The target was the halobacterial output domain-containing protein from Natronobacterium.

Target sequence: MGRHDHNGTPGDAVVRAEQHESESRLQTILRAVAIEKNVSVGELSSLYEQIDPEAMVELLDRAERRNVETTIEFTFEGRRVAVSQDGTVRIRRLT

Starting minibinder: EVRMRFKRNDDDPDLMEELIREFLREVLKPSDEEREILASAILPLIREADSDDIIISLRKRRGQ

Co-folded model of the target and the binder:
């Protein structure tokens, strides 16, 4: 049995966003990052240079319907962004 | 670096392969043959892994 490390904050979840019924999961992600960076959403277009965010959302939606816990993490704008299959978005700074 | 983490699902092992292929082919931008080579190398390792948590990490080839 390996030991479990619970100490420390692996990076404060600085922004957490919940998806509302009137917006897409992608819109929730972009809004959370824009808030954390204090910029407009239009300045976040560089996300499309790193991943296909619509394909990411489709994968996470399938994982949720198939009952598979899944998280995709990536670095964006100097932050570490983690998106889970249940629609939770957590953002922390890399320092 | 783009990373996908998921819990192993013993009820549907083919689903794990589907998710991994989808991540590698659709979520990561399809511009490098390297991704297909990595899929061929990664899937057998995942089948033999004992961990409940599976993590797939890819470094971007060029930072610019």
């Amino acid at each position: 049995m390996g030991r479990h490390d619970h100490n420390g904050t692996p990076g404060d979840a600085v922004v957490r966003a919940e998806q509302h019924e009137s917006e897409s999961r992608l819109q929730t992600i972009l809004r959370a990052v824009a808030i954390e960076k204090n910029v407009s959403v239009g300045e976040l277009s560089s996300l499309y240079e790193q991943i296909d965010p619509e394909a990411m959302v489709e994968l996470l939606d399938r994982a949720e319907r198939r009952n598979v816990e899944t998280t995709i993490e990536f670095t964006f704008e100097g932050r570490r962004v983690a998106v889970s299959q249940d629609g939770t978005v957590r953002i922390r700074r890399l320092t | 670096e783009v990373r996908m983490r998921f819990k192993r699902n013993d009820d549907d092992p083919d689903l794990m392969e589907e998710l991994i292929r989808e991540f590698l082919r659709e979520v990561l931008k399809p511009s490098d043959e390297e991704r297909e080579i990595l899929a061929s190398a990664i899937l057998p390792l995942i089948r033999e892994a004992d961990s409940d948590d599976i993590i797939i990490s890819l470094r971007k080839r060029r930072g610019q």

All structures and outcomes here were computed, and none was confirmed by experiment.

The first candidate paired Glu22Leu, in the binder's first helix, with the loop substitution Lys60Tyr, and computed binding went up. Glu22 had formed a salt bridge with the target's Arg62 while resting against Leu59. Leucine gave up the bridge and packed against the target's Glu58 and Leu59. Tyr60 made no lasting contact, so nonpolar packing at 22 was the likelier explanation. This design became the incumbent, the one to beat.

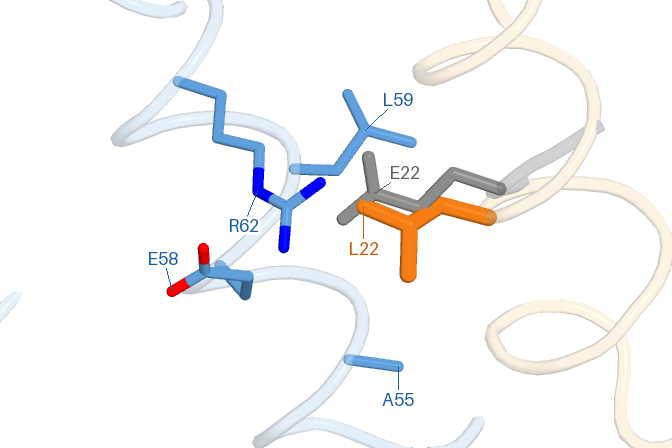
Glu22Leu beside the target's Glu58, Leu59 and Arg62, with the old side chain in gray, the new one in orange and target residues in blue. The close-ups each come from a single predicted structure, whose polar contacts are dashed; the text follows the consensus of the predictions, so the two can differ.

The second candidate combined Glu1Ala at the binder's tip with Glu18Arg and Phe23Leu in the helix. It ranked lower, and the model could not place it reliably. In the incumbent, Glu1 and Glu18 formed salt bridges with the target's Arg80 and Arg62, respectively, while Phe23 lay against Leu59 and Ile72. Losing either acid or shrinking the ring could have been responsible.

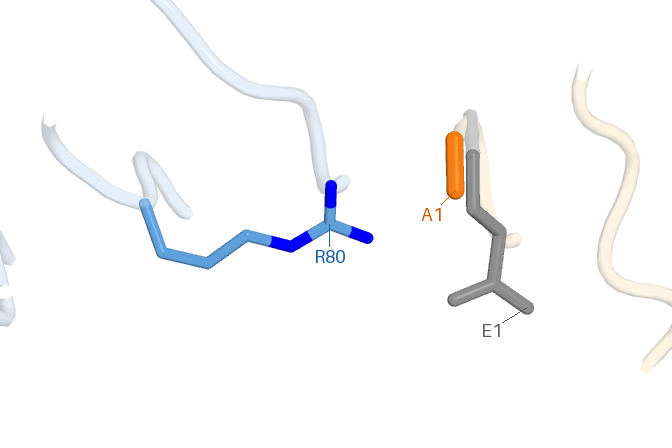
Glu1Ala near the target's Arg80, with the variant laid onto the earlier design's pose.

With Asp12Thr, Leu22Ile and Tyr60His, predicted affinity held steady, and the incumbent stayed. The binder's loop residue 12 traded its salt bridge with the target's Arg66 for a glancing contact. Ile22 still packed against the target's Leu59, with Arg62 replacing Glu58 as its other neighbor, and His60 made no lasting contact. Either branched nonpolar residue seemed acceptable at 22.

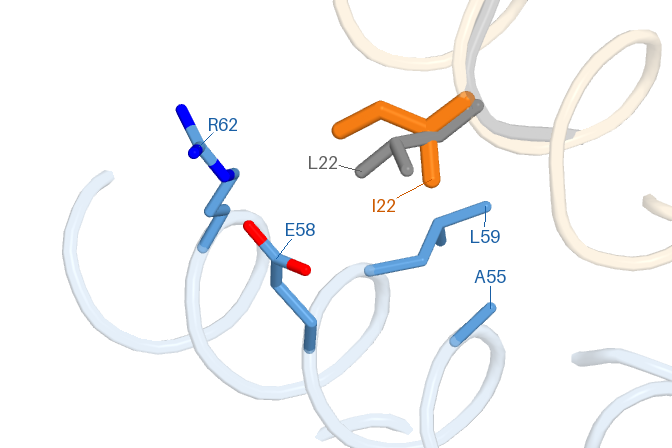
Leu22Ile among the target's Ala55, Glu58, Leu59 and Arg62.

Glu1Ser, tried alone, lowered computed binding and left the pose uncertain. Glu1 had held the target's Arg80 through both a backbone hydrogen bond and a salt bridge. Serine has no charge to offer, which suggested that this incumbent depended on the bridge.

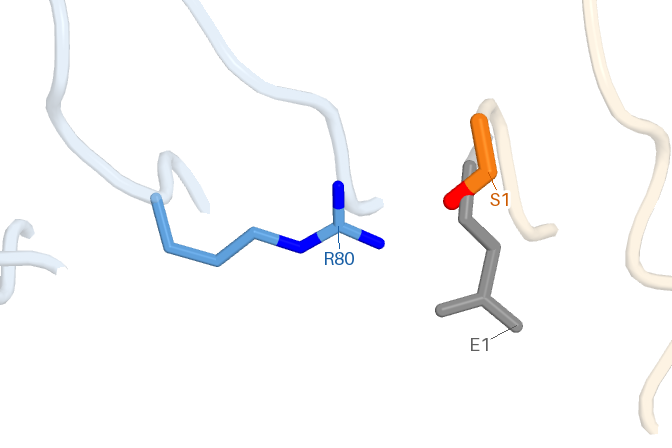
Glu1Ser next to the target's Arg80.

The fifth candidate carried Val2His and Arg5Ser in the binder's first strand, plus Leu19Ile and Val27Leu in the helix. It was far less likely to bind, by the model, and had no dependable pose. Val2 had packed against the target's Ile51 and Phe74, Leu19 against Leu59, and Val27 against Ile51, Ala55 and Met56. Arg5 had paired its backbone with the target's Thr71. Three nonpolar contact points changed shape or polarity at once, so no single culprit emerged.

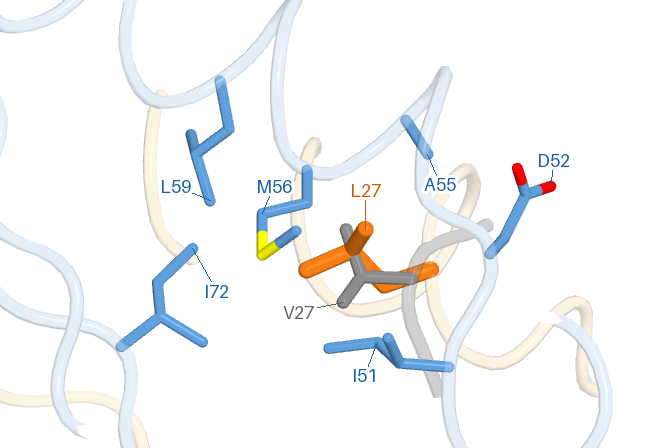
Val27Leu with the target's Ile51, Asp52, Ala55 and Met56.

Met4Tyr, Glu18Ser and Arg62Ile together decreased predicted affinity, again without a trustworthy pose. The binder's strand residue Met4 had nestled against the target's Leu59, Thr70 and Ile72, where a rigid ring with a hydroxyl may have fitted poorly. Serine at 18 also removed the acid facing the target's Arg62. The binder's own Arg62, in a loop, had made no lasting contact.

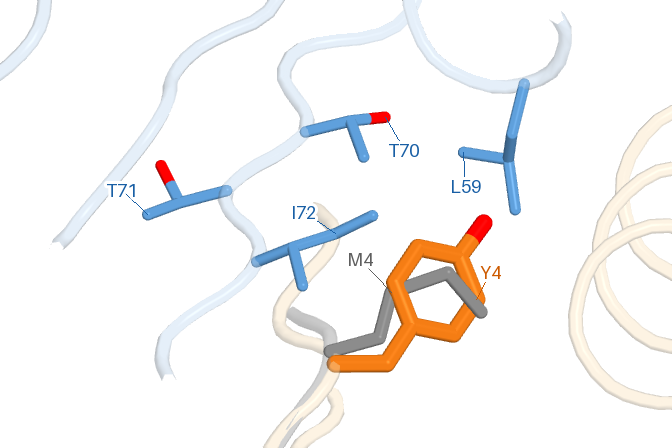
Met4Tyr beside the target's Leu59, Thr70 and Ile72.

The seventh candidate, Arg3Trp with Arg5Asp, ranked lower and could not be positioned with confidence. Both arginines had joined the binder's strand to the target's, through backbone hydrogen bonds with Glu73 and Thr71, and Arg3 had added a salt bridge to Glu73. Aspartate favors strands poorly and would have brought negative charge near that glutamate, though the bulky tryptophan may also have mattered.

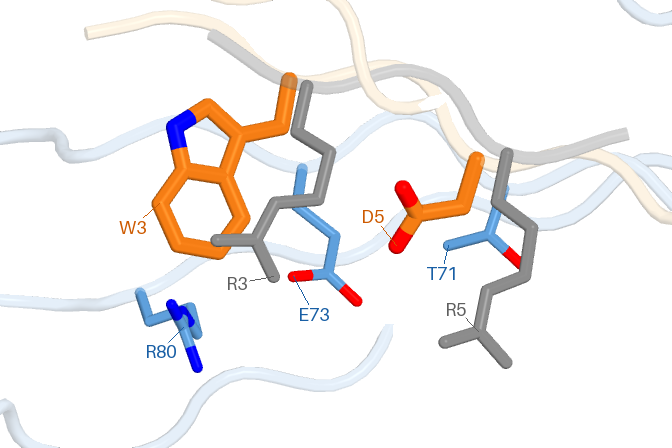
Arg3Trp and Arg5Asp along the target's Thr71, Glu73 and Arg80.

Arg25Lys and Glu26Val in the helix, joined by Ala49Ser in a loop, raised computed binding. Glu26 had only grazed the target's Asp52 and Ala55. Valine packed against Ile51, Ala55 and Met56 and made a backbone hydrogen bond with Asp52, a role Val27 had played at the start. Lys25 reached the target's Ala55, Ser49 stayed clear, and the binder's Phe23 lost its packing. Removing an acid beside a nonpolar patch and an aspartate plausibly helped, and all three substitutions were kept.

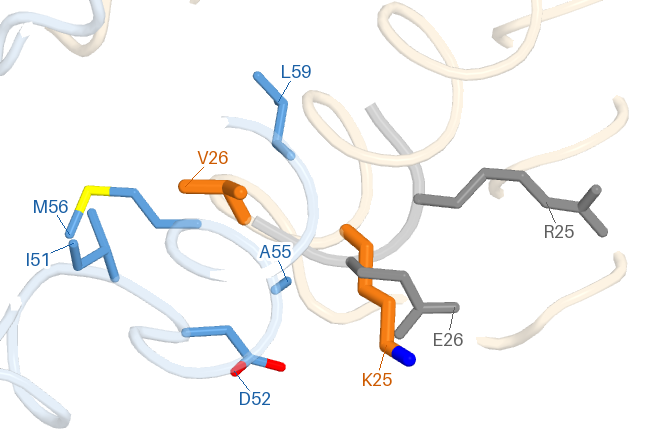
Glu26Val and Arg25Lys near the target's Ile51, Asp52, Ala55 and Met56, with the old binder laid onto the new pose.

Met4Phe with Asp10Gln ranked about level with the incumbent and was not adopted. Phenylalanine retained methionine's contacts with the target's Leu59 and Thr70 but lost Ile72, while the binder's Lys7 gained packing against the target's Glu69. Loop position 10 stayed off the interface. A ring at 4 appeared tolerable in this setting.

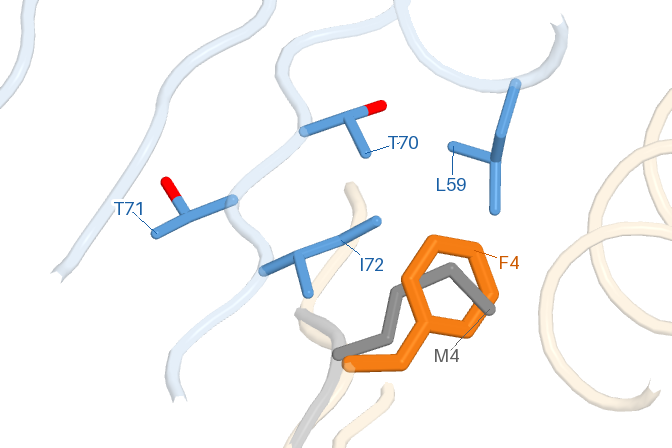
Met4Phe against the target's Leu59, Thr70 and Ile72.

The tenth candidate brought together Arg3Ile, Asp10Gln, Leu15Thr and Asp50Pro, and predicted affinity increased. Ile3 kept the backbone pairing with the target's Glu73, while the salt bridge passed to the binder's Arg5. In the helix, Leu15 had packed against the target's Arg62, Arg66 and Val68; threonine touched only Arg66 but hydrogen-bonded to it. Loop residues Gln10 and Pro50 made no lasting contact. The binder's Leu19 and Phe23 regained the target's Val68 and Leu59, respectively, and Glu1 lost its salt bridge to Arg80. The set became the incumbent, with the credit undivided.

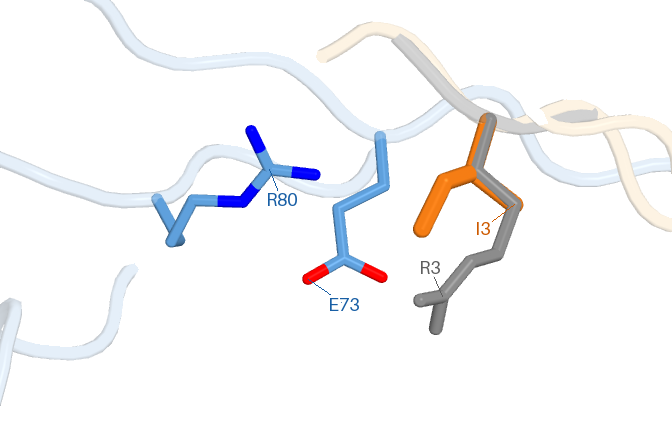
Arg3Ile near the target's Glu73 and Arg80.

Glu1Ser was then tried alone on this new incumbent, and the design ranked higher. Serine preserved the backbone hydrogen bond to the target's Arg80. Unlike in the fourth candidate, there was no salt bridge left to lose, which may explain why the same substitution no longer hurt. The contacts did not explain the gain itself. Ser1 was carried forward.

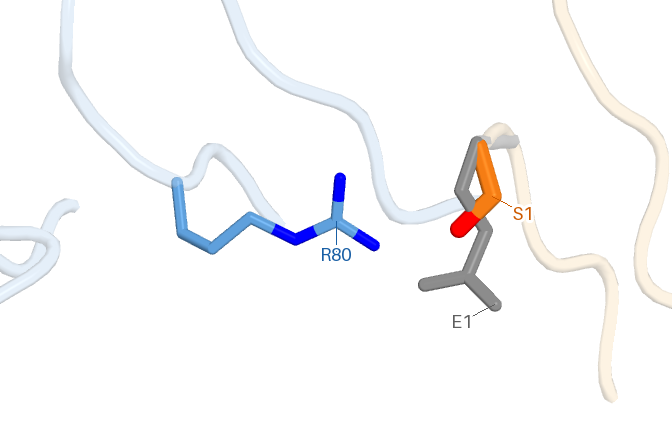
Glu1Ser beside the target's Arg80.

Glu18Arg and Leu19Glu, neighbors in the helix, sent computed binding sharply down. Arg18 replaced a salt bridge to the target's Arg62 with a like-charge encounter. Leu19 had packed against the target's Leu59, Arg62, Ala63 and Val68, and glutamate exchanged all that for salt bridges with Arg62 and Arg66 and some packing on the latter. The binder's Phe6 also lost the target's Val68. The new bridges apparently could not offset the repulsion and the lost nonpolar contact.

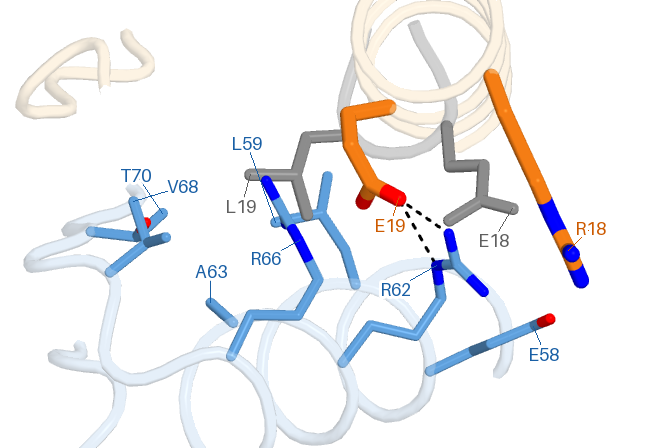
Leu19Glu and Glu18Arg among the target's Leu59, Arg62, Ala63, Arg66 and Val68.

Lys25Arg, Val26Leu and Lys29Met left predicted affinity essentially unchanged, so the incumbent remained. Arg25 touched the target's Ala55 as lysine had. Leu26 kept the target's Ile51, Met56 and the Asp52 backbone bond, exchanging Ala55 for Ile72. The binder's loop residue 29 lost its faint contacts with the target's Tyr48 and Ile51. Extra reach at 26 brought no evident benefit.

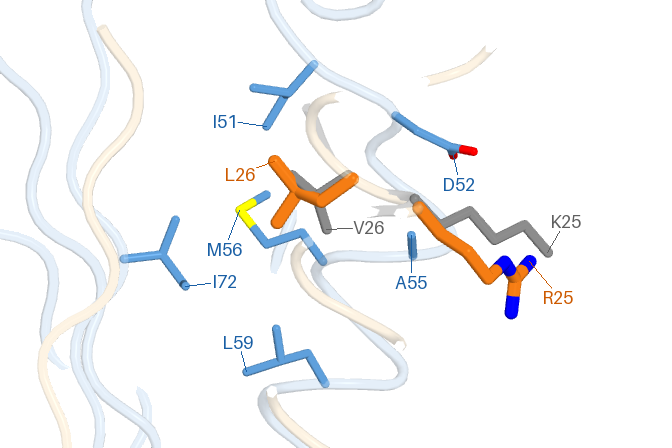
Val26Leu and Lys25Arg near the target's Ile51, Ala55, Met56 and Ile72.

Ile3Arg with Val26Ala made a design more likely to bind, by the model, and both were kept. The restored Arg3 added a salt bridge to its backbone pairing with the target's Glu73. Alanine lost the target's Met56 but held Ile51, Ala55 and the backbone bond to Asp52. The gain could have come from the bridge, an easier fit at 26, or both.

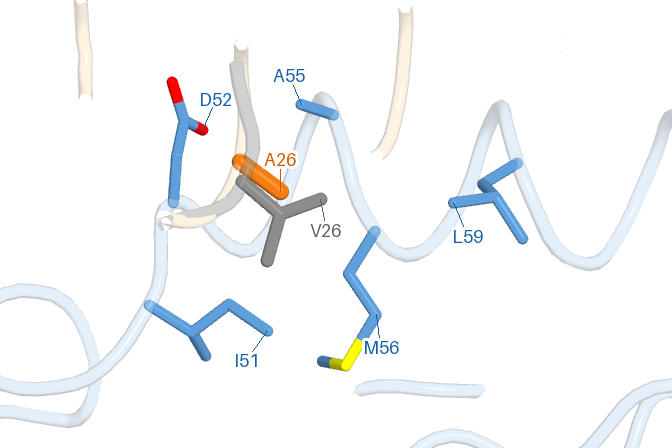
Val26Ala beside the target's Ile51, Asp52, Ala55 and Met56.

Thr15Glu with Arg62Gln ranked lower. Threonine had simply packed against the target's Arg66, whereas glutamate formed salt bridges with both Arg62 and Arg66. The binder's Glu18, however, lost its own bridge to the target's Arg62, so the two acids may have competed. The binder's position 62 made no lasting contact before or after.

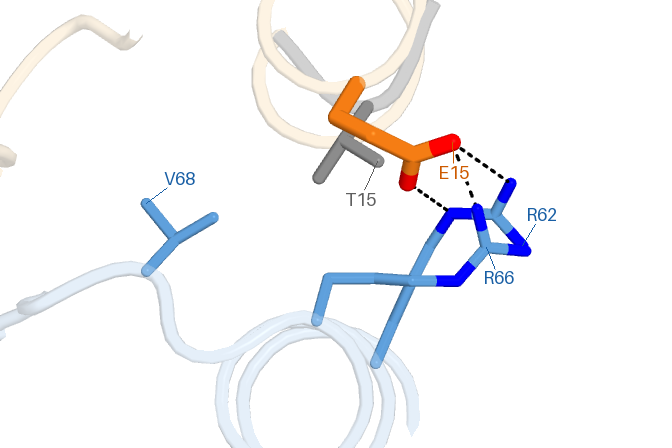
Thr15Glu near the target's Arg62, Arg66 and Val68.

Met4Phe with Ala26Val produced a large decrease in predicted affinity. Phe4 again lost the target's Ile72, Val26 regained Met56, and the binder's Phe23 came away from the target's Leu59. Phe4 and Val26 had coexisted without penalty in the ninth candidate, so the surrounding sequence probably mattered, and the contacts did not account for the size of the drop.

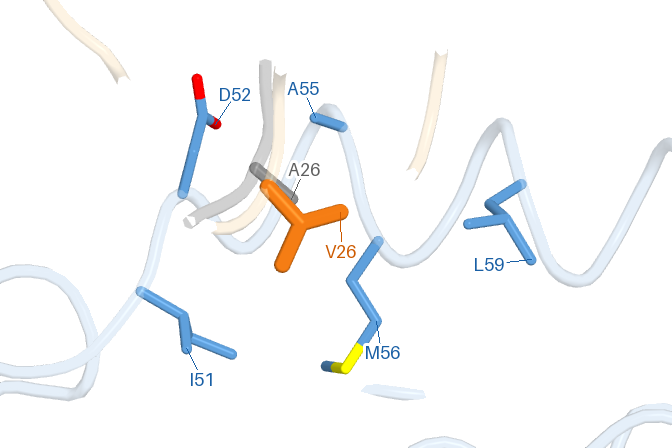
Ala26Val with the target's Ile51, Ala55, Met56 and Leu59.

The best design was therefore the fourteenth candidate, which ranked far higher than the start and had a confidently predicted interface.

Final sequence: SVRMRFKRNQDDPDTMEELIRLFLKAVLKPSDEEREILASAILPLIRESPSDDIIISLRYRRGQ

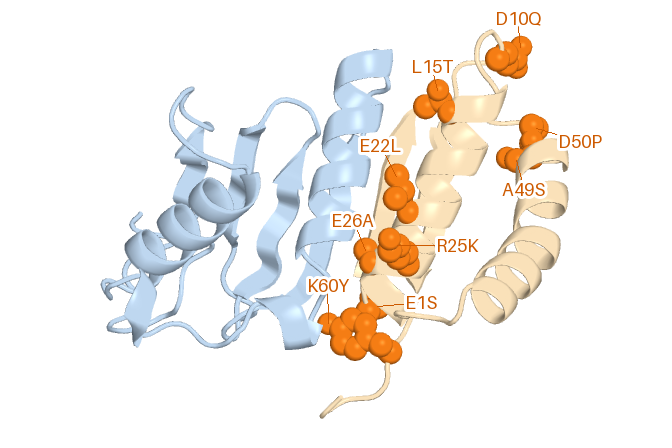
The whole final complex, with the target in pale blue, the binder in pale orange and side chains that differ from the start as orange spheres.

Overall, the predictions favored a binder that paired a strand with the target's strand and laid a helix across the neighboring nonpolar surface. Binder positions 3, 5 and 7 supplied backbone hydrogen bonds to the target's Glu73, Thr71 and Glu69, with arginine at 3 adding a salt bridge. Val2, Met4 and Phe6 provided the strand's packing, and an aromatic ring at 4 never improved on methionine.

In the helix, the model favored nonpolar side chains at 19, 22 and 23 around the target's Leu59, and a nonpolar residue at 26, where alanine sufficed, against Ile51 and Ala55. The binder's Asp12 and Glu18 met the target's Arg66 and Arg62, with uncharged threonine at 15 between them. Serine served at position 1 once its salt bridge was gone.

The predictions argued against a positive charge at 18, acids at 5, 15 or 19, and a polar ring at 2, although each was tested only alongside other substitutions. Extra salt bridges did not reliably raise computed binding when they displaced packing or an existing charge pair.